Interviewer: The binder covers a mostly helical surface and neighboring loops on its target, a NADAR family protein from Gammaproteobacteria.

The target sequence is: MFRNHDPDAVLVSRADPADPLASYSKHAFHLDGEAWPSVEHYYQASKFDDPAIRDEVRNAPHPATAAKIARRRRRQVRKDWDDLKEVYMTRATYTKCRTHADVADTLIATGGKTIIETSQYDYYWGCGRDTRGRNVYGRVLTNVRNRLREKAAEP

The starting design, a 70-residue minibinder, is: SYEEYEEAAEALREFMKNVDEDNFTDEDEKEMLSLIVDFVEAQLALIGKVSNQELPDESAVLYSRALKKR

Predicted structure:
């Protein structure tokens, strides 16, 4: 069971498509010459150099299906993916916010609060069951929030 | 414009050339992330018609390695 010791923290469920800040939300955008149904589609497809696999992932009917396809193709995942994944998530999340003003407004409305991804089992993107996860998805959202504010403050 | 895109790419490449990966400060992290996002913004300004995987990959690797060393 997830425990949160910061009562003011904003909690996000990355895999909940109803959460507008989730990578699974169905907020489509255009990046790298293609249309993407969600951040998750872009993220999972980016694991692959093979254009046939990338198209299979991109064409999945749901973000969860895109993730499932990528897991089944795990032997073809590019070997440097571990070093790339935060930046790819950041690129997609920023693009989603720039494409969908309501998502951007939701993220900016979190103010300066800590953002925590609440996955019980994801110790990289989330905090995990014991809050010892790296919360990298929370860092992605925080960084995108900061950049959106800076862009909004420009003359 | 394509000129603004090339300027954003050059700024990120110049940062990568000059940054000390072994002494990656909080200021370096903030600046590098800003440049990475500025490059995405420049891509979007071309209506997403330009694909460039090389610069995002190179910057992601440097960013990730530098953070792991802290």
């Amino acid at each position: 069971m997830f425990r949160n010791h910061d009562p003011d923290a904003v909690l996000v469920s990355r895999a909940d498509p109803a959460d507008p800040l989730a990578s699974y939300s169905k907020h489509a955008f255009h990046l790298d010459g293609e249309a993407w149904p969600s951040v998750e589609h872009y993220y999972q497809a980016s694991k692959f150099d093979d254009p046939a696999i990338r198209d299979e992932v991109r064409n999945a009917p749901h973000p969860a299906t895109a993730a499932k396809i990528a897991r089944r193709r795990r032997r073809q995942v590019r070997k440097d993916w571990d070093d790339l994944k935060e930046v790819y998530m950041t690129r997609a999340t920023y693009t989603k916010c720039r494409t969908h003003a309501d998502v951007a407004d939701t993220l900016i409305a979190t103010g300066g609060k800590t953002i925590i991804e609440t996955s019980q089992y994801d110790y990289y993107w989330g905090c995990g069951r014991d809050t010892r996860g790296r919360n990298v998805y929370g860092r992605v959202l925080t960084n995108v929030r900061n950049r959106l504010r800076e862009k909004a403050a420009e003359p | 414009s394509y000129e603004e895109y090339e300027e954003a790419a050059e700024a990120l490449r110049e940062f990568m050339k000059n940054v000390d990966e072994d002494n990656f400060t909080d200021e370096d992290e903030k600046e590098m992330l800003s440049l990475i996002v500025d490059f995405v913004e420049a891509q979007l300004a071309l209506i997403g018609k330009v694909s460039n995987q090389e610069l995002p990959d190179e910057s992601a690797v440097l960013y990730s390695r530098a953070l792991k060393k802290r």

How do they meet?

Designer: Through the binder's second and third helices and the loop between them. All structures and binding effects here are computed, not measured, and may be mistaken.

Interviewer: Would the Val37Phe mutant hurt the binder's grip?

Designer: No, it is predicted to improve it. Valine, on the second helix, rests against target Tyr94 and Arg147. Phenylalanine keeps both and also reaches Thr90, Asn143 and Val144, probably filling space that valine leaves empty. Although binder Ile36 loses contact with target Val87, this mutant becomes the working design.

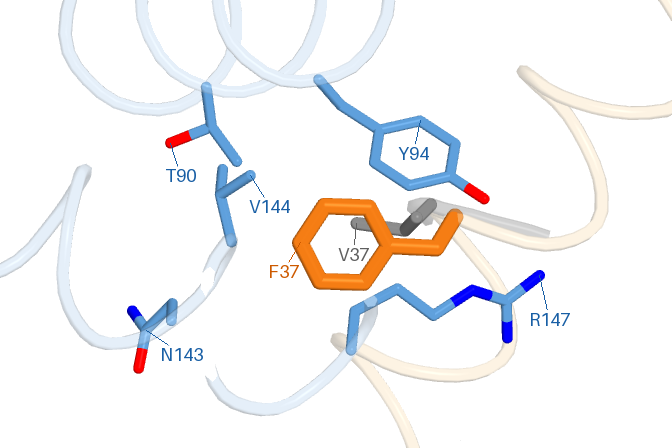
Val37Phe, with the old side chain gray, the new one orange, and target Thr90, Tyr94, Asn143, Val144 and Arg147 blue. Here and below, any dashes link polar atoms that lie close in one sampled model; the text goes by what most predictions agree on, which may be fewer bonds.

Interviewer: Is binding lower or higher after Leu44Phe with Arg65Met?

Designer: Lower, by prediction. Leucine on the second helix lies against target Thr95 and Arg98, while phenylalanine keeps only Arg98. On the third helix, methionine gives up arginine's faint contact with target Asp83. The binder also shifts. The ring may fit poorly, but neither mutation can be blamed alone, and both are dropped.

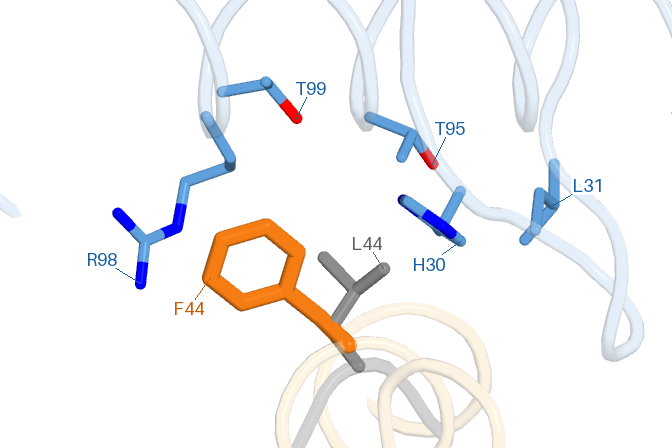
Leu44Phe beside target Leu31, Thr95 and Arg98.

Interviewer: Assume Lys68Ala is introduced. Is binding predicted to drop?

Designer: No, it is predicted to stay level. Alanine removes the third helix's salt bridge to target Asp83, while binder Ser64 gains a hydrogen bond to that residue's backbone. The bridge seems dispensable, though the working design keeps lysine.

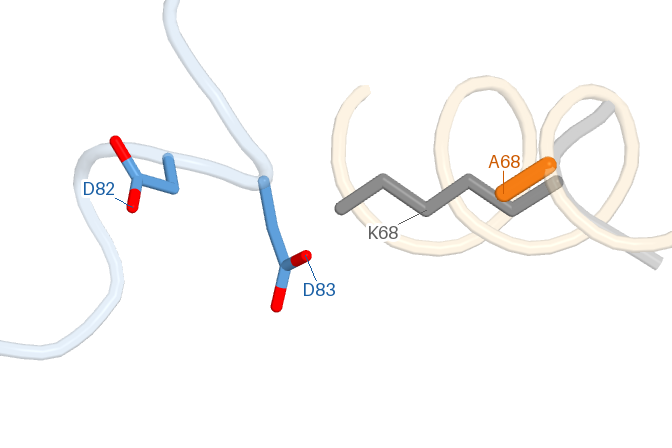
Lys68Ala near target Asp82 and Asp83.

Interviewer: Is Glu41Asp with Pro56Thr an upgrade over the working design?

Designer: Yes, a predicted upgrade. On the second helix, the shorter aspartate keeps glutamate's hydrogen bond to target Tyr94 and salt bridge to Arg98, adding packing against Tyr94 and a bridge to Arg147. On the third, threonine retains proline's contact with target Arg91 and adds Tyr88. Either could account for the gain, and both carry forward.

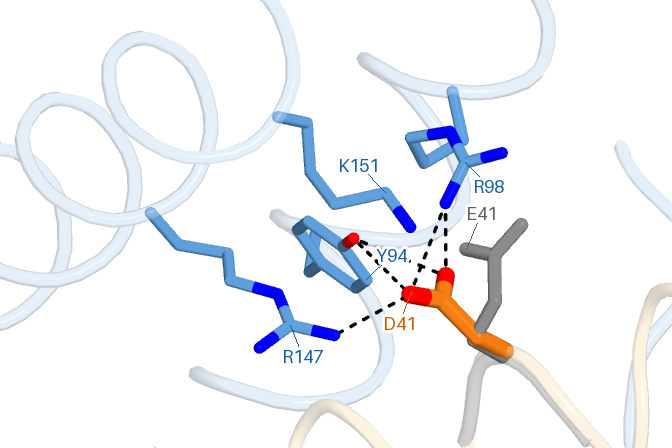
Glu41Asp among target Tyr94, Arg98, Arg147 and Lys151.

Interviewer: Suppose someone swaps in Ala60Lys. Is that an upgrade?

Designer: No, a large predicted downgrade. This third-helix alanine nestles against target Leu84 and Val87. Lysine keeps those contacts and hydrogen-bonds to Tyr88, but brings its positive charge near target Arg91. Crowding and repulsion probably outweigh the new bond, so alanine stays.

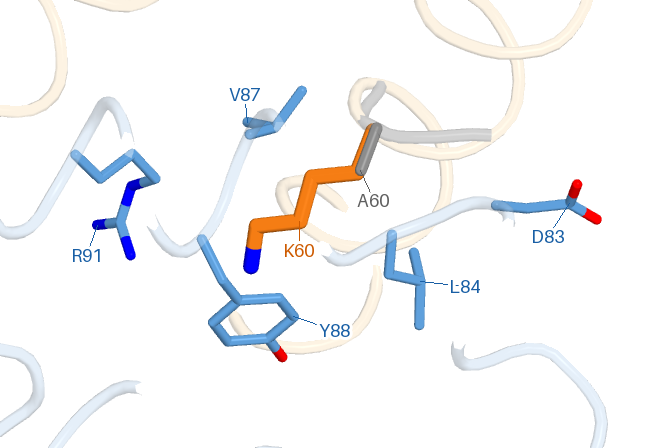
Ala60Lys with target Leu84, Val87, Tyr88 and Arg91.

Interviewer: Say what Ile47Gly does to the interaction.

Designer: It tightens the modelled interaction greatly, and joins the working design. Both isoleucine and glycine, in the binder's loop, only graze target His30, so the contacts don't explain the gain. Glycine may let the backbone turn in a way that isoleucine resists.

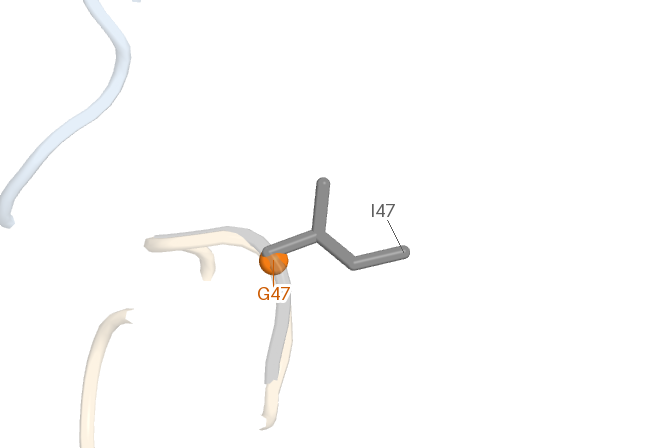
Ile47Gly, with no target residue close enough to draw.

Interviewer: Would going back with Asp41Glu hurt the grip?

Designer: No, predicted binding holds steady. Glutamate loses the packing against target Tyr94 and the bridge to Arg147, but still bonds to Tyr94 and Arg98. That hints that Pro56Thr mattered more in the earlier pair, though the loop has since changed. Aspartate remains.

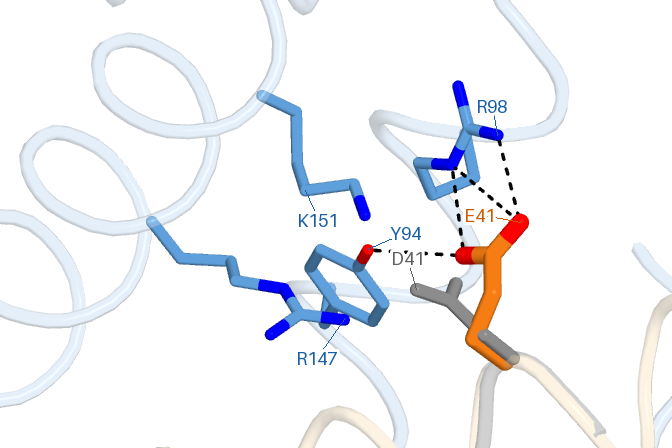
Asp41Glu among target Tyr94, Arg98, Arg147 and Lys151.

Interviewer: Is binding lower or higher after Ser34Trp with Ser64Arg?

Designer: Neither; it is computed to be essentially the same. On the second helix, serine just brushes target Arg147, whereas tryptophan lies against Asn146, Arg147 and Glu150, hydrogen-bonding to the last. On the third, arginine keeps serine's contact with target Asp83 but approaches the positive Arg134, and binder Lys68 loses its salt bridge. Gains and losses may cancel, and neither mutation is kept.

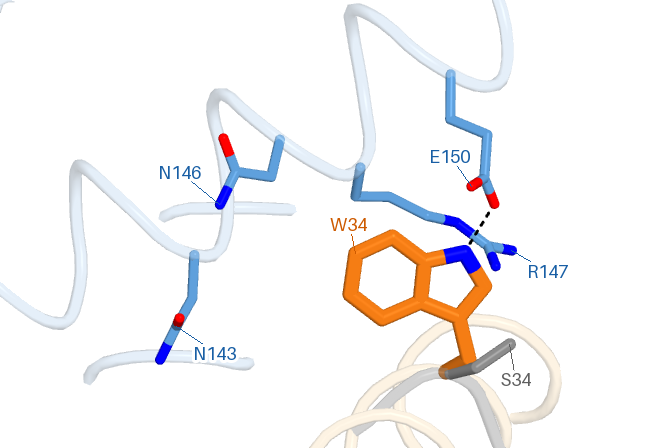
Ser34Trp beside target Asn143, Asn146, Arg147 and Glu150.

Interviewer: Assume Asp41Arg goes in. Is binding predicted to drop?

Designer: No, it is expected to stay level. Arginine gives up aspartate's hydrogen bond and salt bridges and puts positive charge near target Arg98 and Arg147, while leaning on Arg98. The contacts don't explain this tolerance. The working design keeps aspartate.

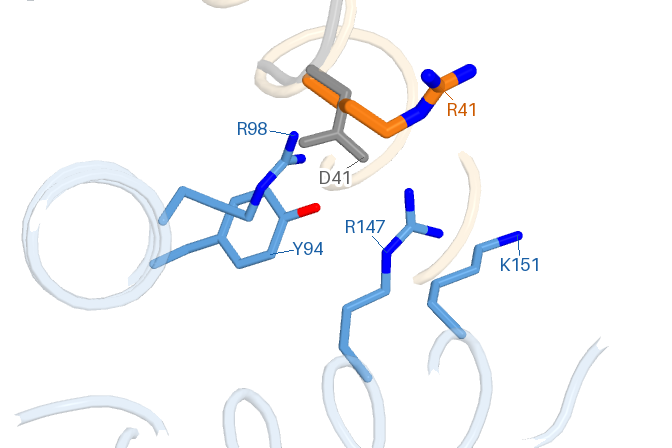
Asp41Arg among target Tyr94, Arg98, Arg147 and Lys151.

Interviewer: Is Lys49Leu an upgrade over the working design?

Designer: No, a sideways move in the prediction, so lysine stays. Either residue in this binder loop only skims target Gly33, which may be why removing the charge matters little.

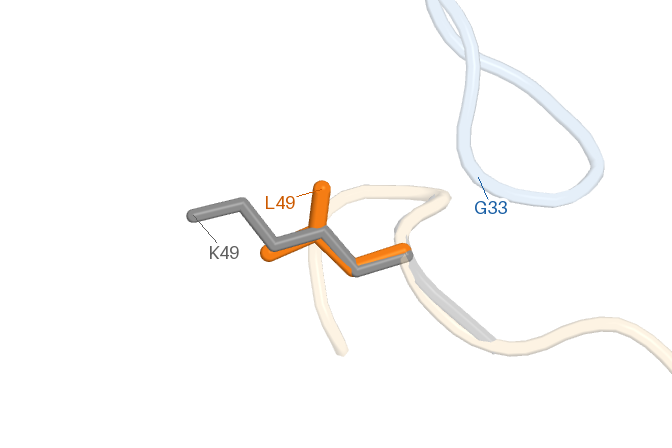
Lys49Leu near target Gly33.

Interviewer: Suppose someone swaps in Gln43Glu. Would that be an upgrade?

Designer: No, the prediction is more of a wash. Glutamine on the second helix touches target Leu31 and hydrogen-bonds to Asp32 and Arg91. Glutamate forms a salt bridge with Arg91 but sits near the negative Asp32, so attraction and repulsion plausibly offset each other. Glutamine is retained.

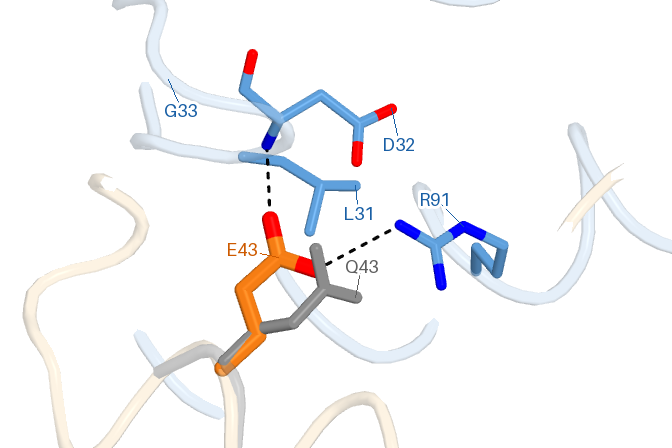
Gln43Glu with target Leu31, Asp32, Gly33 and Arg91.

Interviewer: Say what Tyr63Arg with Arg65Pro does to the interaction.

Designer: It loosens the predicted interaction. On the third helix, position 63 trades tyrosine's packing against target Val87 for a salt bridge to Glu86. Position 65 goes from grazing target Asp83 to grazing Glu86, Arg134 and Arg139. Lost hydrophobic contact could be responsible, as could proline's tendency to disrupt helices. Neither mutation carries forward.

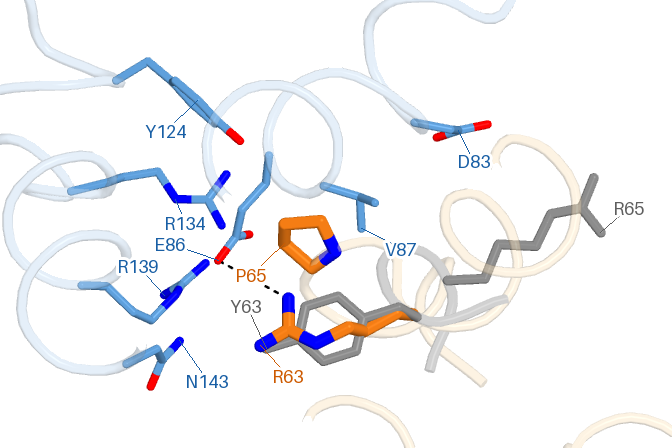
Tyr63Arg and Arg65Pro near target Asp83, Glu86, Val87, Arg134 and Arg139.

Interviewer: Would Ser51Asn hurt the binder's grip?

Designer: No, binding is expected to hold steady. Both small polar residues rest against target Asp32 from the binder's loop, apparently doing the same job. Serine stays.

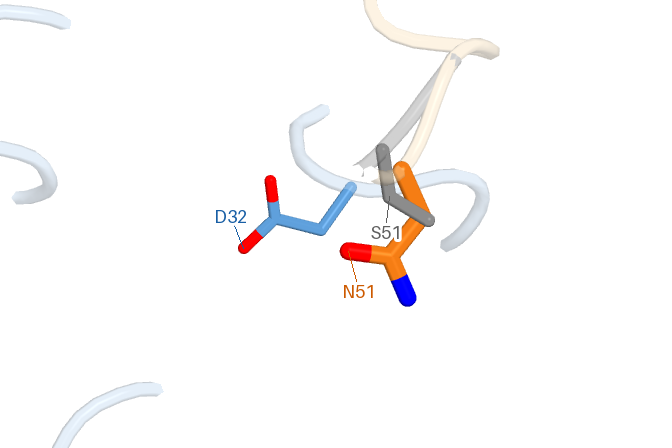
Ser51Asn beside target Asp32.

Interviewer: Is binding lower or higher after Met32Phe with Ala45Gly?

Designer: Neither; predicted binding is about the same. These second-helix positions make no lasting contact with the target before or after, which probably explains it. The working design is unchanged.

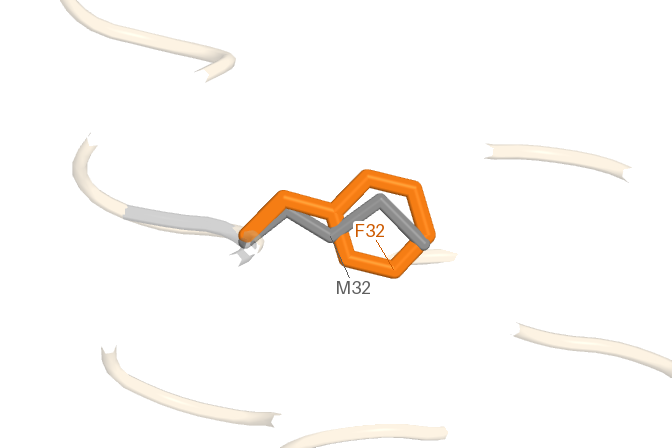
Met32Phe, with no target residue near enough to show.

Interviewer: Assume Ala60Leu is introduced. Is binding predicted to drop?

Designer: Yes, it is predicted to drop sharply. Leucine keeps alanine's contact with target Val87 but exchanges Leu84 for Tyr88. Since uncharged leucine and charged lysine both fare so poorly, size is the likely problem. Alanine keeps its place.

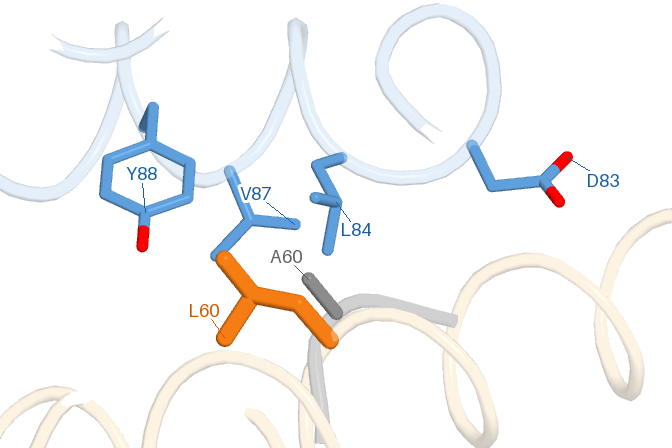
Ala60Leu with target Asp83, Leu84, Val87 and Tyr88.

Interviewer: Is Lys49Tyr an upgrade over the working design?

Designer: No, it is modelled as a sideways move and isn't adopted. Like lysine and leucine, tyrosine hardly reaches target Gly33, suggesting this side chain contributes little to the interface.

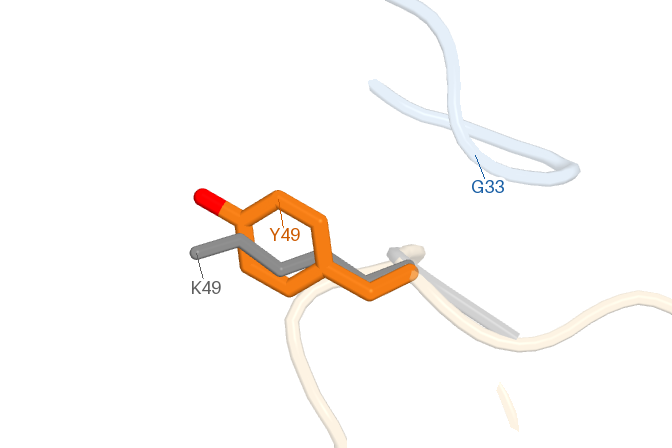
Lys49Tyr near target Gly33.

Interviewer: Suppose someone swaps in Thr56Val. Would that be an upgrade?

Designer: No, a predicted wash, and threonine remains. Valine has a similar shape and sits against the same target residues, Tyr88 and Arg91, so threonine's hydroxyl seems unnecessary.

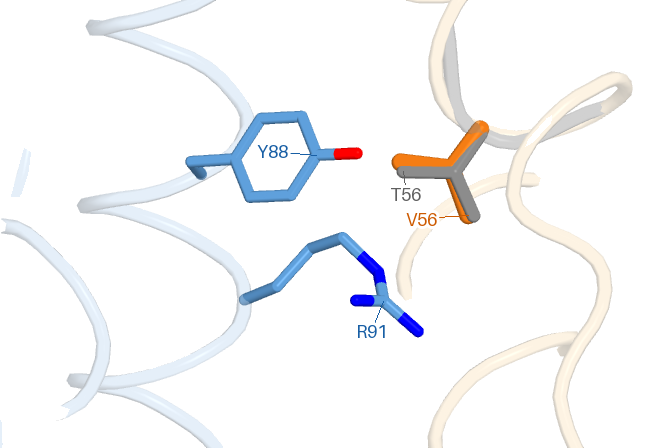
Thr56Val beside target Tyr88 and Arg91.

Interviewer: Which design comes out best overall?

Designer: The one carrying Val37Phe, Glu41Asp, Ile47Gly and Pro56Thr. It is predicted to bind far better than the start, with a confidently modelled interface.

Its sequence is: SYEEYEEAAEALREFMKNVDEDNFTDEDEKEMLSLIFDFVDAQLALGGKVSNQELTDESAVLYSRALKKR

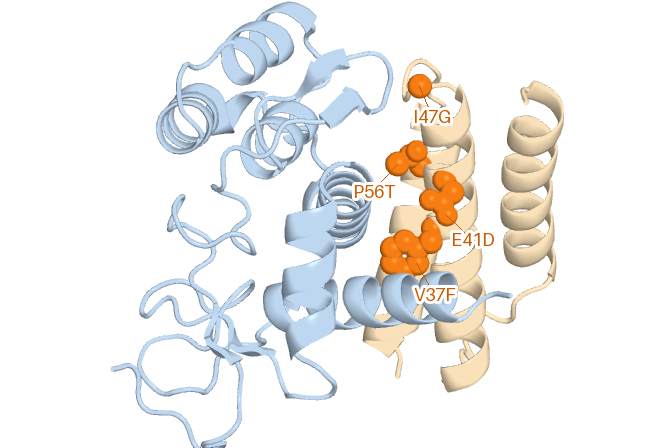
The final complex, with the target pale blue, the binder pale orange and the side chains that differ from the start as orange spheres.

Interviewer: What does this target want from a binder?

Designer: On the binder's second helix, the predictions favor phenylalanine at 37, against the target patch around Tyr94 and Val144. Leucine at 44 is the safer choice, though its replacement appears only in a pair. Positions 41 and 43 make polar contacts yet tolerate changes of charge.

In the loop, they favor glycine at 47, beside the backbone hydrogen bonds from binder Gly48 to target Asp32 and Gly33, while 49 and 51 look permissive.

On the third helix, they favor threonine or valine at 56, against target Tyr88 and Arg91, and a small alanine at 60. Binder Asp57 bridges to target Arg78, though no mutant tests its importance. The predictions suggest caution about replacing binder Tyr63 while putting proline in that helix, and they argue most strongly against a bulky side chain at 60, charged or not.